Biochemist: The target is a DUF2170 family protein from Pseudomonas: MPSPNWTPSTLYAALASGVSVSSFAFDVTLLDQQDAIRVVLPAMGDLEIYIAVVNDVVVVDSALVPAEAVSDAQAFNAAVLSSRSLFPLSAIGLETNADGAGHYVMYGSLHAGSDLNTVLTEIFTLATNVQTAAATFQSFFKQQDSL

The starting design is a 94-residue minibinder: HHSSEGPLGNPKKNIRNMIQFMKDFFKKNEEEVKKILTDEEFEMLKKFLEENPDPEKFDVGDLDDPEKKAEYLRILKIFQHAFYTILQDYYDSN

Structure prediction before any mutation:
Amino acid sequence: MPSPNWTPSTLYAALASGVSVSSFAFDVTLLDQQDAIRVVLPAMGDLEIYIAVVNDVVVVDSALVPAEAVSDAQAFNAAVLSSRSLFPLSAIGLETNADGAGHYVMYGSLHAGSDLNTVLTEIFTLATNVQTAAATFQSFFKQQDSL
Amino acid sequence: HHSSEGPLGNPKKNIRNMIQFMKDFFKKNEEEVKKILTDEEFEMLKKFLEENPDPEKFDVGDLDDPEKKAEYLRILKIFQHAFYTILQDYYDSN
């Protein structure tokens, strides 16, 4: 039986009631001005993952790095494009915000009819792919010791 | 300490946090990890974690060496396999 497609509020409610266990702990907040969901993974250094539902697509993403922090954008972009197989279910993209600033993101997309377990799997798969990206590309970033 | 830059904004901290996560996860789930991984994979992961008991002292500069980088990425791939399998088993049971 098909379930209704997710909306931001119904997906938030499902995630909020899906109690996390210690190995898969997460905190979830509905950002009601943006109709976006923020997921925080405390066990992974408070990694923030954002979920949006747009045109029947659930987009799960994590900000990786501002474009100006990359020391050689052309080389980095080539490395990203040639590393596709390292990030199953995820991709790296470059987004430009309204003021023209670029920001690299890691993201995955699901049809909004995907069940909750599929959404949860994408969240944690994205989180581990972010860690792979950090190790793979660490030499491209300007701030390695900043606190 | 919420950062909008994401984990690649501070790669050293991110890598050390990931090692701590693998260590905690392995400690809690060692028996299931052992069932999932081959004996070789399990011993590689276990040895890596035993050699890095304090993630804050992990030398991230070692990852500038391609061979050491490949070794670390292999550990991540091994861990991801066990983690993904345990995650799938958890959700299939619930």

Where do they meet?

Structural biologist: Binder helix 4 runs along the target helix spanning Asn117 to Thr136 and reaches target Phe24 in a nearby loop. Helix 1 meets target Ser23, Phe24, Ala43, Met44 and Gln131, while the binder's N-terminal loop lies against target Leu64 and Val65. All structures and binding outcomes here are computed, not measured.

Biochemist: With that design as the template, would K12E plus Y91L be a gain or a loss for binding?

Structural biologist: A large predicted gain, and this candidate becomes the template. On binder helix 4, Leu91 keeps the tyrosine's backbone hydrogen bond to target Asn117 and its contacts with Asn117 and Leu120. Binder position 12, on helix 1, has no lasting target contact before or after. Elsewhere, binder Leu63 gains target Gln138 and binder Pro7 loses target Leu47. These small shifts don't explain so large a gain, and neither substitution can be credited alone.

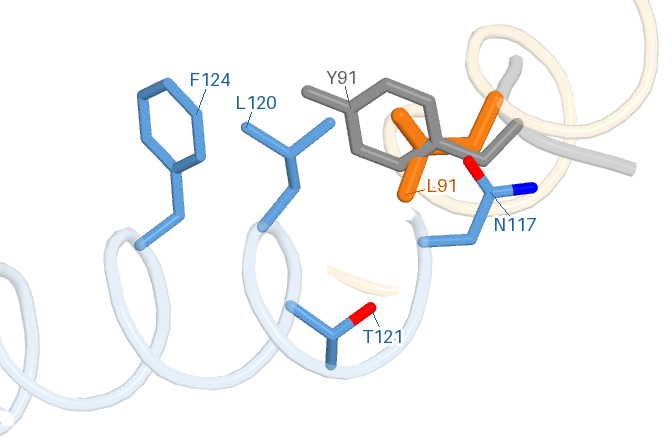
Y91L, with the old side chain gray, the new one orange, and target Asn117, Leu120, Thr121 and Phe124 blue. Only one of the repeated predictions is pictured each time, with dashes for its possible hydrogen bonds; some don't hold up in repeat predictions, and the text doesn't count them.

Biochemist: Which direction does binding move with H1F and L87F?

Structural biologist: Downward, by prediction, so the template stays. Binder position 1 remains free of the target. On helix 4, Phe87 keeps the leucine's contacts with target Phe24 and Phe124 and adds Leu120, but binder Leu91 loses its hydrogen bond to target Asn117. The larger ring may nudge the helix end out of place.

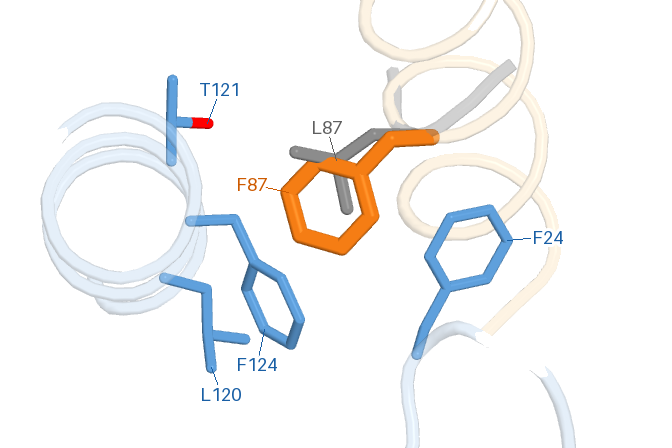
L87F beside target Phe24, Leu120, Thr121 and Phe124.

Biochemist: Is binding preserved in the F25K candidate?

Structural biologist: No, it is predicted to fall, and the substitution is dropped. Phe25 on binder helix 1 rests against target Ser23 and Phe24. Lysine hydrogen-bonds to Ser23 but gives up Phe24, and binder Tyr90 loses target Val21. Polar bonds, which must compete with water, seem a poor exchange for aromatic packing here.

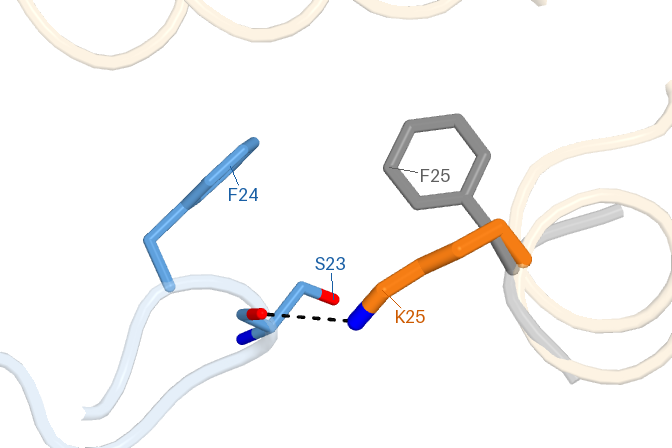
F25K beside target Ser23 and Phe24.

Biochemist: What is the expected outcome of L76K with L91F, relative to the template?

Structural biologist: Binding is likely much impaired, so neither is kept. On binder helix 4, Leu76 touches target Thr132; lysine instead hydrogen-bonds to it and to the Thr128 backbone, and lies against Gln131. Binder Phe91 retains the leucine's contacts and adds target Phe124. Partly burying a charge or crowding the helix end could outweigh the added contacts.

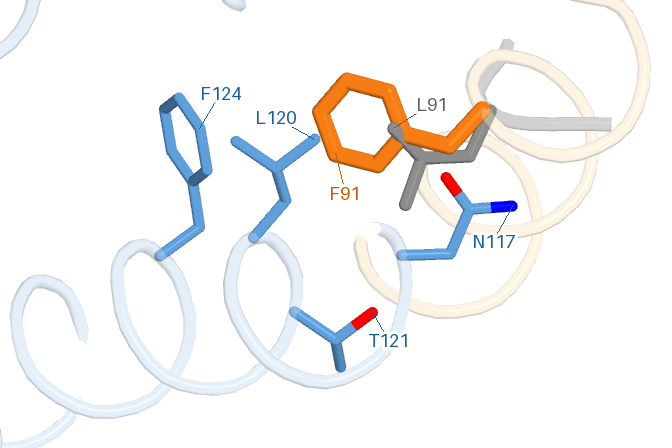
L91F with target Asn117, Leu120, Thr121 and Phe124.

Biochemist: How would you describe the impact of G9A and Q88N?

Structural biologist: Negative, according to the prediction, and the template stands. Gly9 in the binder's loop grazes target Leu64, Val65 and Phe141; alanine grazes only the first two. On helix 4, the shorter Asn88 keeps the glutamine's hydrogen bond to target Thr121. Binder Leu63 loses target Gln138, but the contacts give no clear cause.

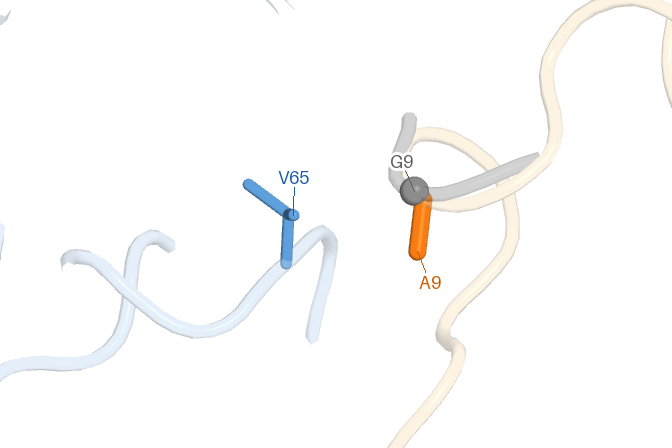
G9A next to target Val65.

Biochemist: Is the candidate with F83M and Q88L likely to gain or lose affinity?

Structural biologist: It is expected to lose a great deal, and is set aside. Binder Phe83 contacts target Phe24, Phe124 and Thr128, whereas methionine misses Phe124. Binder Leu88 cannot make the glutamine's hydrogen bond to target Thr121, and binder Leu91 loses its bond to target Asn117. Either substitution could loosen helix 4.

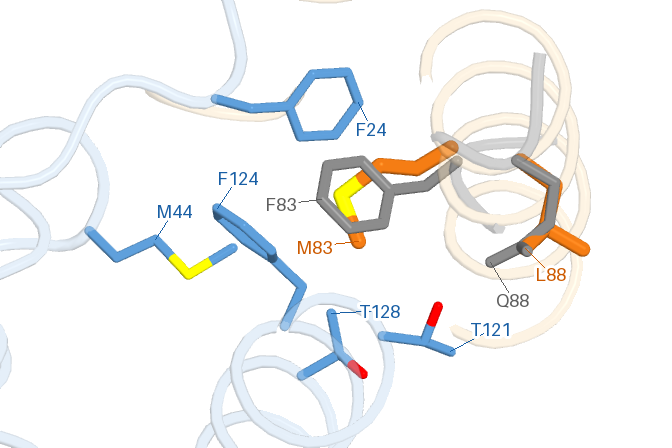
F83M and Q88L with target Phe24, Met44, Thr121, Phe124 and Thr128.

Biochemist: Would F21A with L87E be a gain or a loss?

Structural biologist: A large predicted loss, so both are discarded. Phe21 on binder helix 1 covers target Ala43 and Met44, while alanine only brushes Ala43. Binder Glu87 adds hydrogen bonds to target Ser22, Ser23 and the Phe24 backbone, but puts a charge against Phe24 and Phe124, where leucine sits in the template. Both changes plausibly weaken the hydrophobic interface.

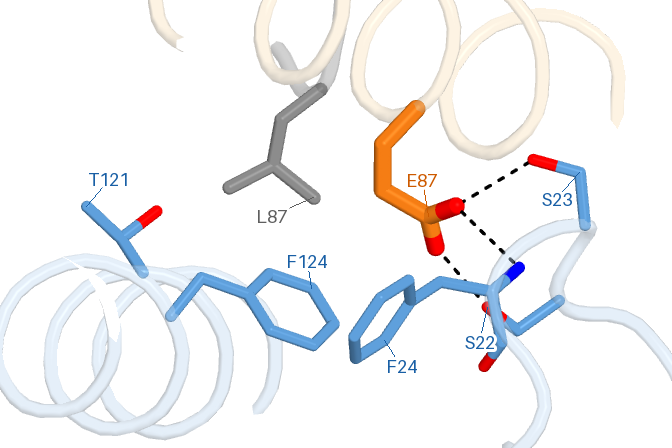
L87E among target Ser22, Ser23, Phe24, Thr121 and Phe124.

Biochemist: Which way does binding move with K69G and Q80K?

Structural biologist: Predicted binding stays about flat, and the template is unchanged. On binder helix 4, Gly69 loses the lysine's hydrogen bond to the target Thr136 backbone. Binder Lys80, like glutamine, touches target Thr128 and bonds to Thr132, but trades a bond with the Thr128 backbone for one with Asn129. This polar patch appears adaptable.

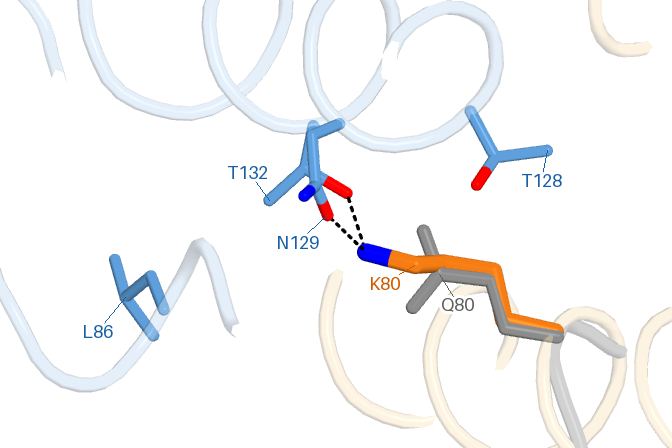
Q80K near target Leu86, Thr128, Asn129 and Thr132.

Biochemist: Is binding preserved with M18Y and N29H?

Structural biologist: Preserved and improved in the prediction, making this the new template. On binder helix 1, Tyr18 lies against target Gln131 as methionine does, and His29 hydrogen-bonds to target Ser23, which the asparagine scarcely reaches in the outgoing template. Binder Phe83 also gains target Met44. The broader ring, the new bond or both may be responsible.

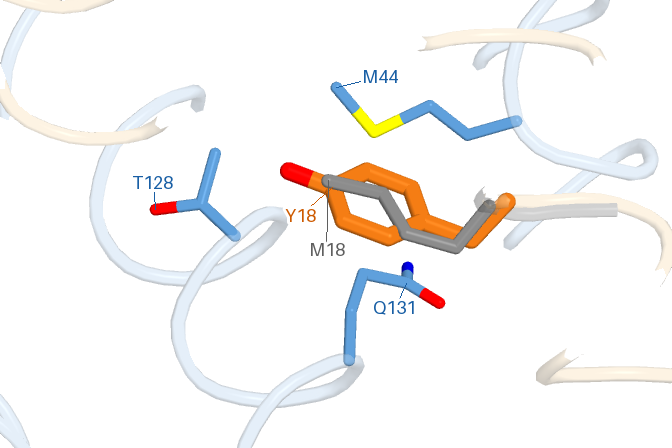
M18Y with target Met44, Thr128 and Gln131.

Biochemist: What outcome is expected for P7A against this template?

Structural biologist: Likely comparable, so proline stays. In the binder's loop, Pro7 touches target Leu64 and Val130, while alanine makes backbone hydrogen bonds with Ala63 and Leu64. Binder Leu8 loses target Val65 and Phe76, so better backbone pairing may be offset by poorer packing.

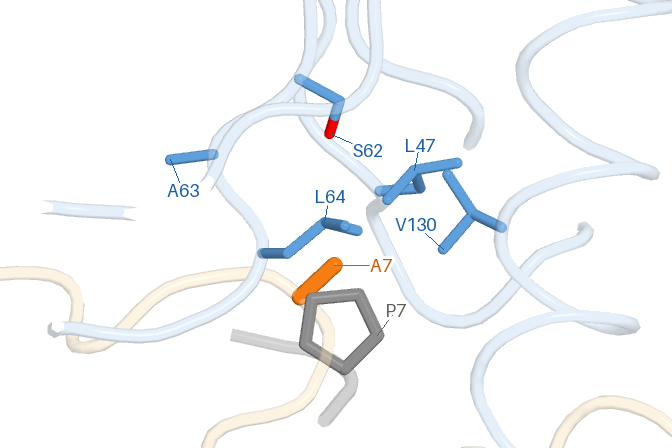
P7A near target Leu47, Ala63, Leu64 and Val130.

Biochemist: What is the impact of F21R together with L91T?

Structural biologist: Strongly negative, as modelled, and neither is retained. Binder Arg21 keeps target Ala43 but loses Met44, as does binder Phe83 lose its hold on that methionine. Binder Thr91 still touches target Asn117, without the leucine's hydrogen bond or its Leu120 contact. Both swaps remove hydrophobic packing, a plausible cause, though their shares are unknown.

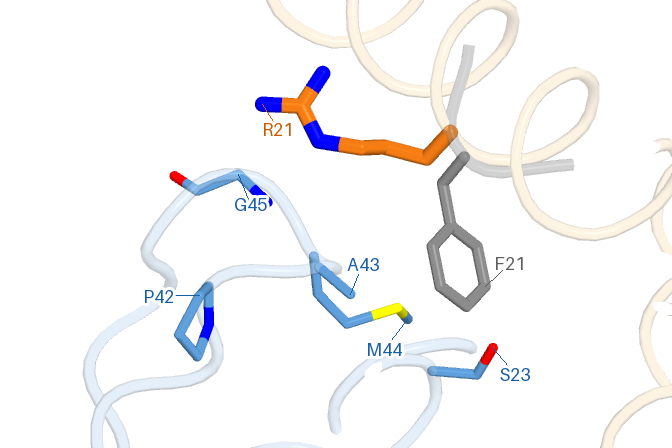
F21R beside target Ser23, Pro42, Ala43, Met44 and Gly45.

Biochemist: Are G6Y and L63A likely to raise or lower affinity?

Structural biologist: Neither; predicted affinity holds, as does the template. Binder Gly6 skims target Ala63 and Leu64, whereas tyrosine spreads across Ala63 to Pro66 and hydrogen-bonds to His103. On binder helix 3, shortening Leu63 removes its contacts with target Gln138, and binder Asp64 loses its bond to Gln138 and its salt bridge to target Lys142. The effects may cancel.

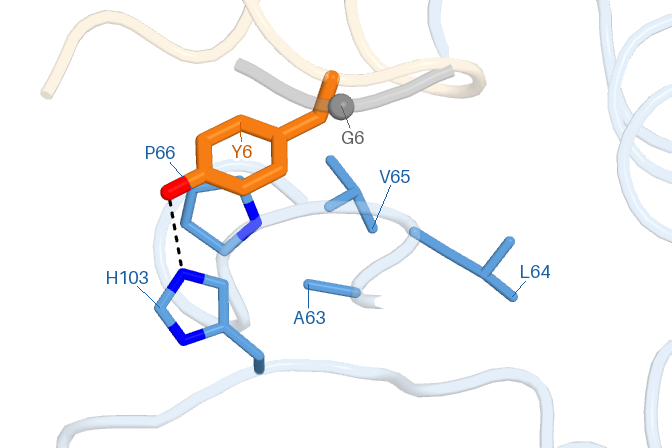
G6Y with target Ala63, Leu64, Val65, Pro66 and His103.

Biochemist: Would K28E be a gain or a loss?

Structural biologist: Neither one, by prediction, so lysine remains. Lys28 on binder helix 1 hydrogen-bonds to target Ser22. Glutamate bonds to both Ser22 and Ser23, but binder His29 loses its own bond to Ser23. That serine seems simply to change partners.

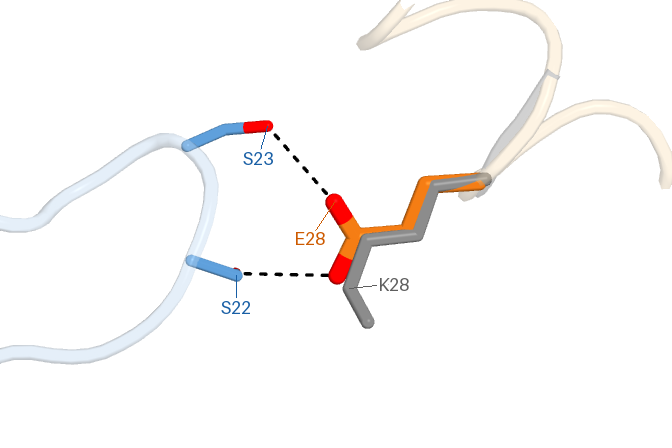
K28E beside target Ser22 and Ser23.

Biochemist: Where does binding go with G61Q and K69S?

Structural biologist: Nowhere much in the prediction, and the template carries on. On binder helix 3, Gln61 loses the glycine's faint contact with target Lys142. Binder Ser69 gives up the lysine's hydrogen bond and packing with target Thr136, again suggesting that this interaction is dispensable.

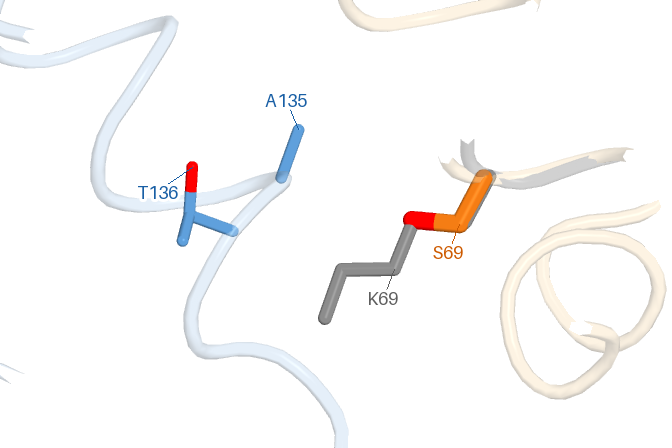
K69S near target Ala135 and Thr136.

Biochemist: Is binding preserved in the P11N candidate?

Structural biologist: Yes, and predicted to improve, so it becomes the template. Pro11, at the start of binder helix 1, rests on target Gln138 and Phe141. Asparagine keeps Phe141, adds contact with Ala134, and hydrogen-bonds to Gln138 and the Ala134 backbone. Although some neighboring contacts shift, these bonds, which a proline side chain cannot make, probably explain the gain.

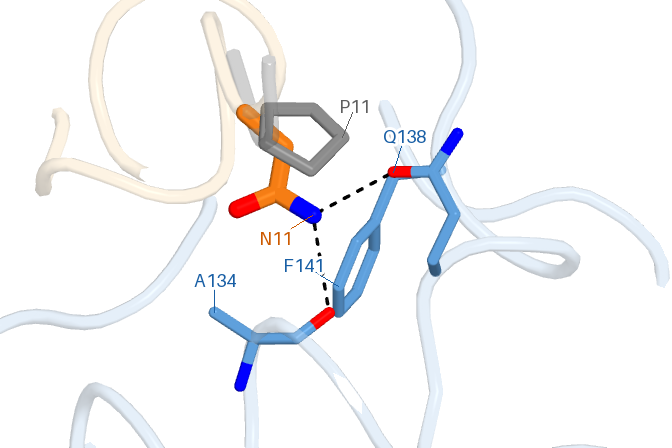
P11N with target Ala134, Gln138 and Phe141.

Biochemist: What is expected of E5Y plus Y84L, relative to the template?

Structural biologist: Comparable predicted binding, so neither is adopted. Glu5 in the binder's loop lies against target Pro66, which tyrosine hardly reaches. On helix 4, Leu84 exchanges the tyrosine's contact with target Thr121 for Phe124 and Thr125, while binder Gln80 switches hydrogen-bond partners. It looks like an even trade.

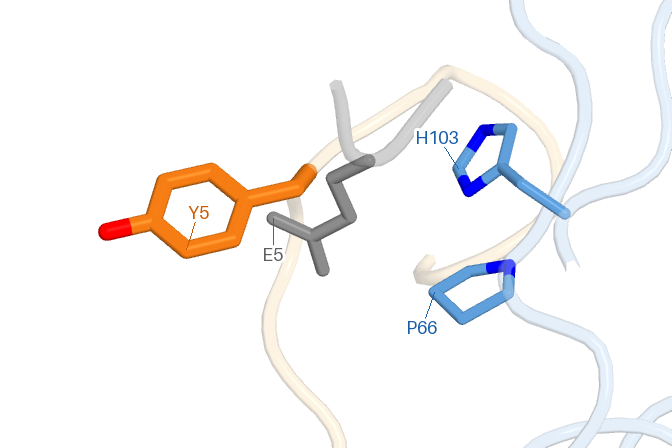
E5Y near target Pro66 and His103.

Biochemist: Which design comes out best overall?

Structural biologist: The one carrying P11N, K12E, M18Y, N29H and Y91L, which has a confidently modelled interface and is predicted to bind far better than the start. Its sequence is: HHSSEGPLGNNEKNIRNYIQFMKDFFKKHEEEVKKILTDEEFEMLKKFLEENPDPEKFDVGDLDDPEKKAEYLRILKIFQHAFYTILQDYLDSN

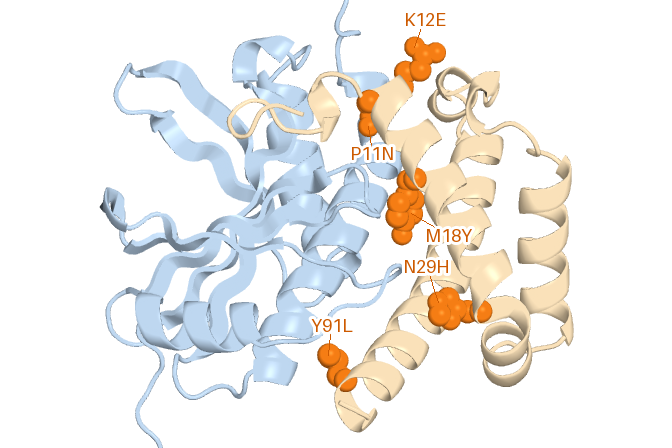
The whole final complex, with the target pale blue, the binder pale orange, and side chains that differ from the start as orange spheres.

Biochemist: What does this target want from a binder?

Structural biologist: The predictions favor a hydrophobic center, with binder Phe25, Phe83 and Leu87 around target Phe24, the last two also meeting Phe124, and binder Phe21 over target Ala43 and Met44. At binder position 91, beside target Leu120, candidates with leucine fare better than those with an aromatic ring or threonine.

Around that center they favor neutral hydrogen-bonding side chains: binder Asn11 for target Ala134 and Gln138, binder Gln88 for target Thr121, and binder His29 for target Ser23, accompanied by binder Tyr18 against target Gln131. Of these preferences, only Phe25 and Asn11 rest on single substitutions; the others are inferred from pairs. Binder positions 7, 28, 69 and 80 appear tolerant.

The predictions disfavor shrinking the central phenylalanines, enlarging the leucines at 87 and 91, and placing charges at binder positions 21, 25, 76 or 87, even where a charge brings extra hydrogen bonds.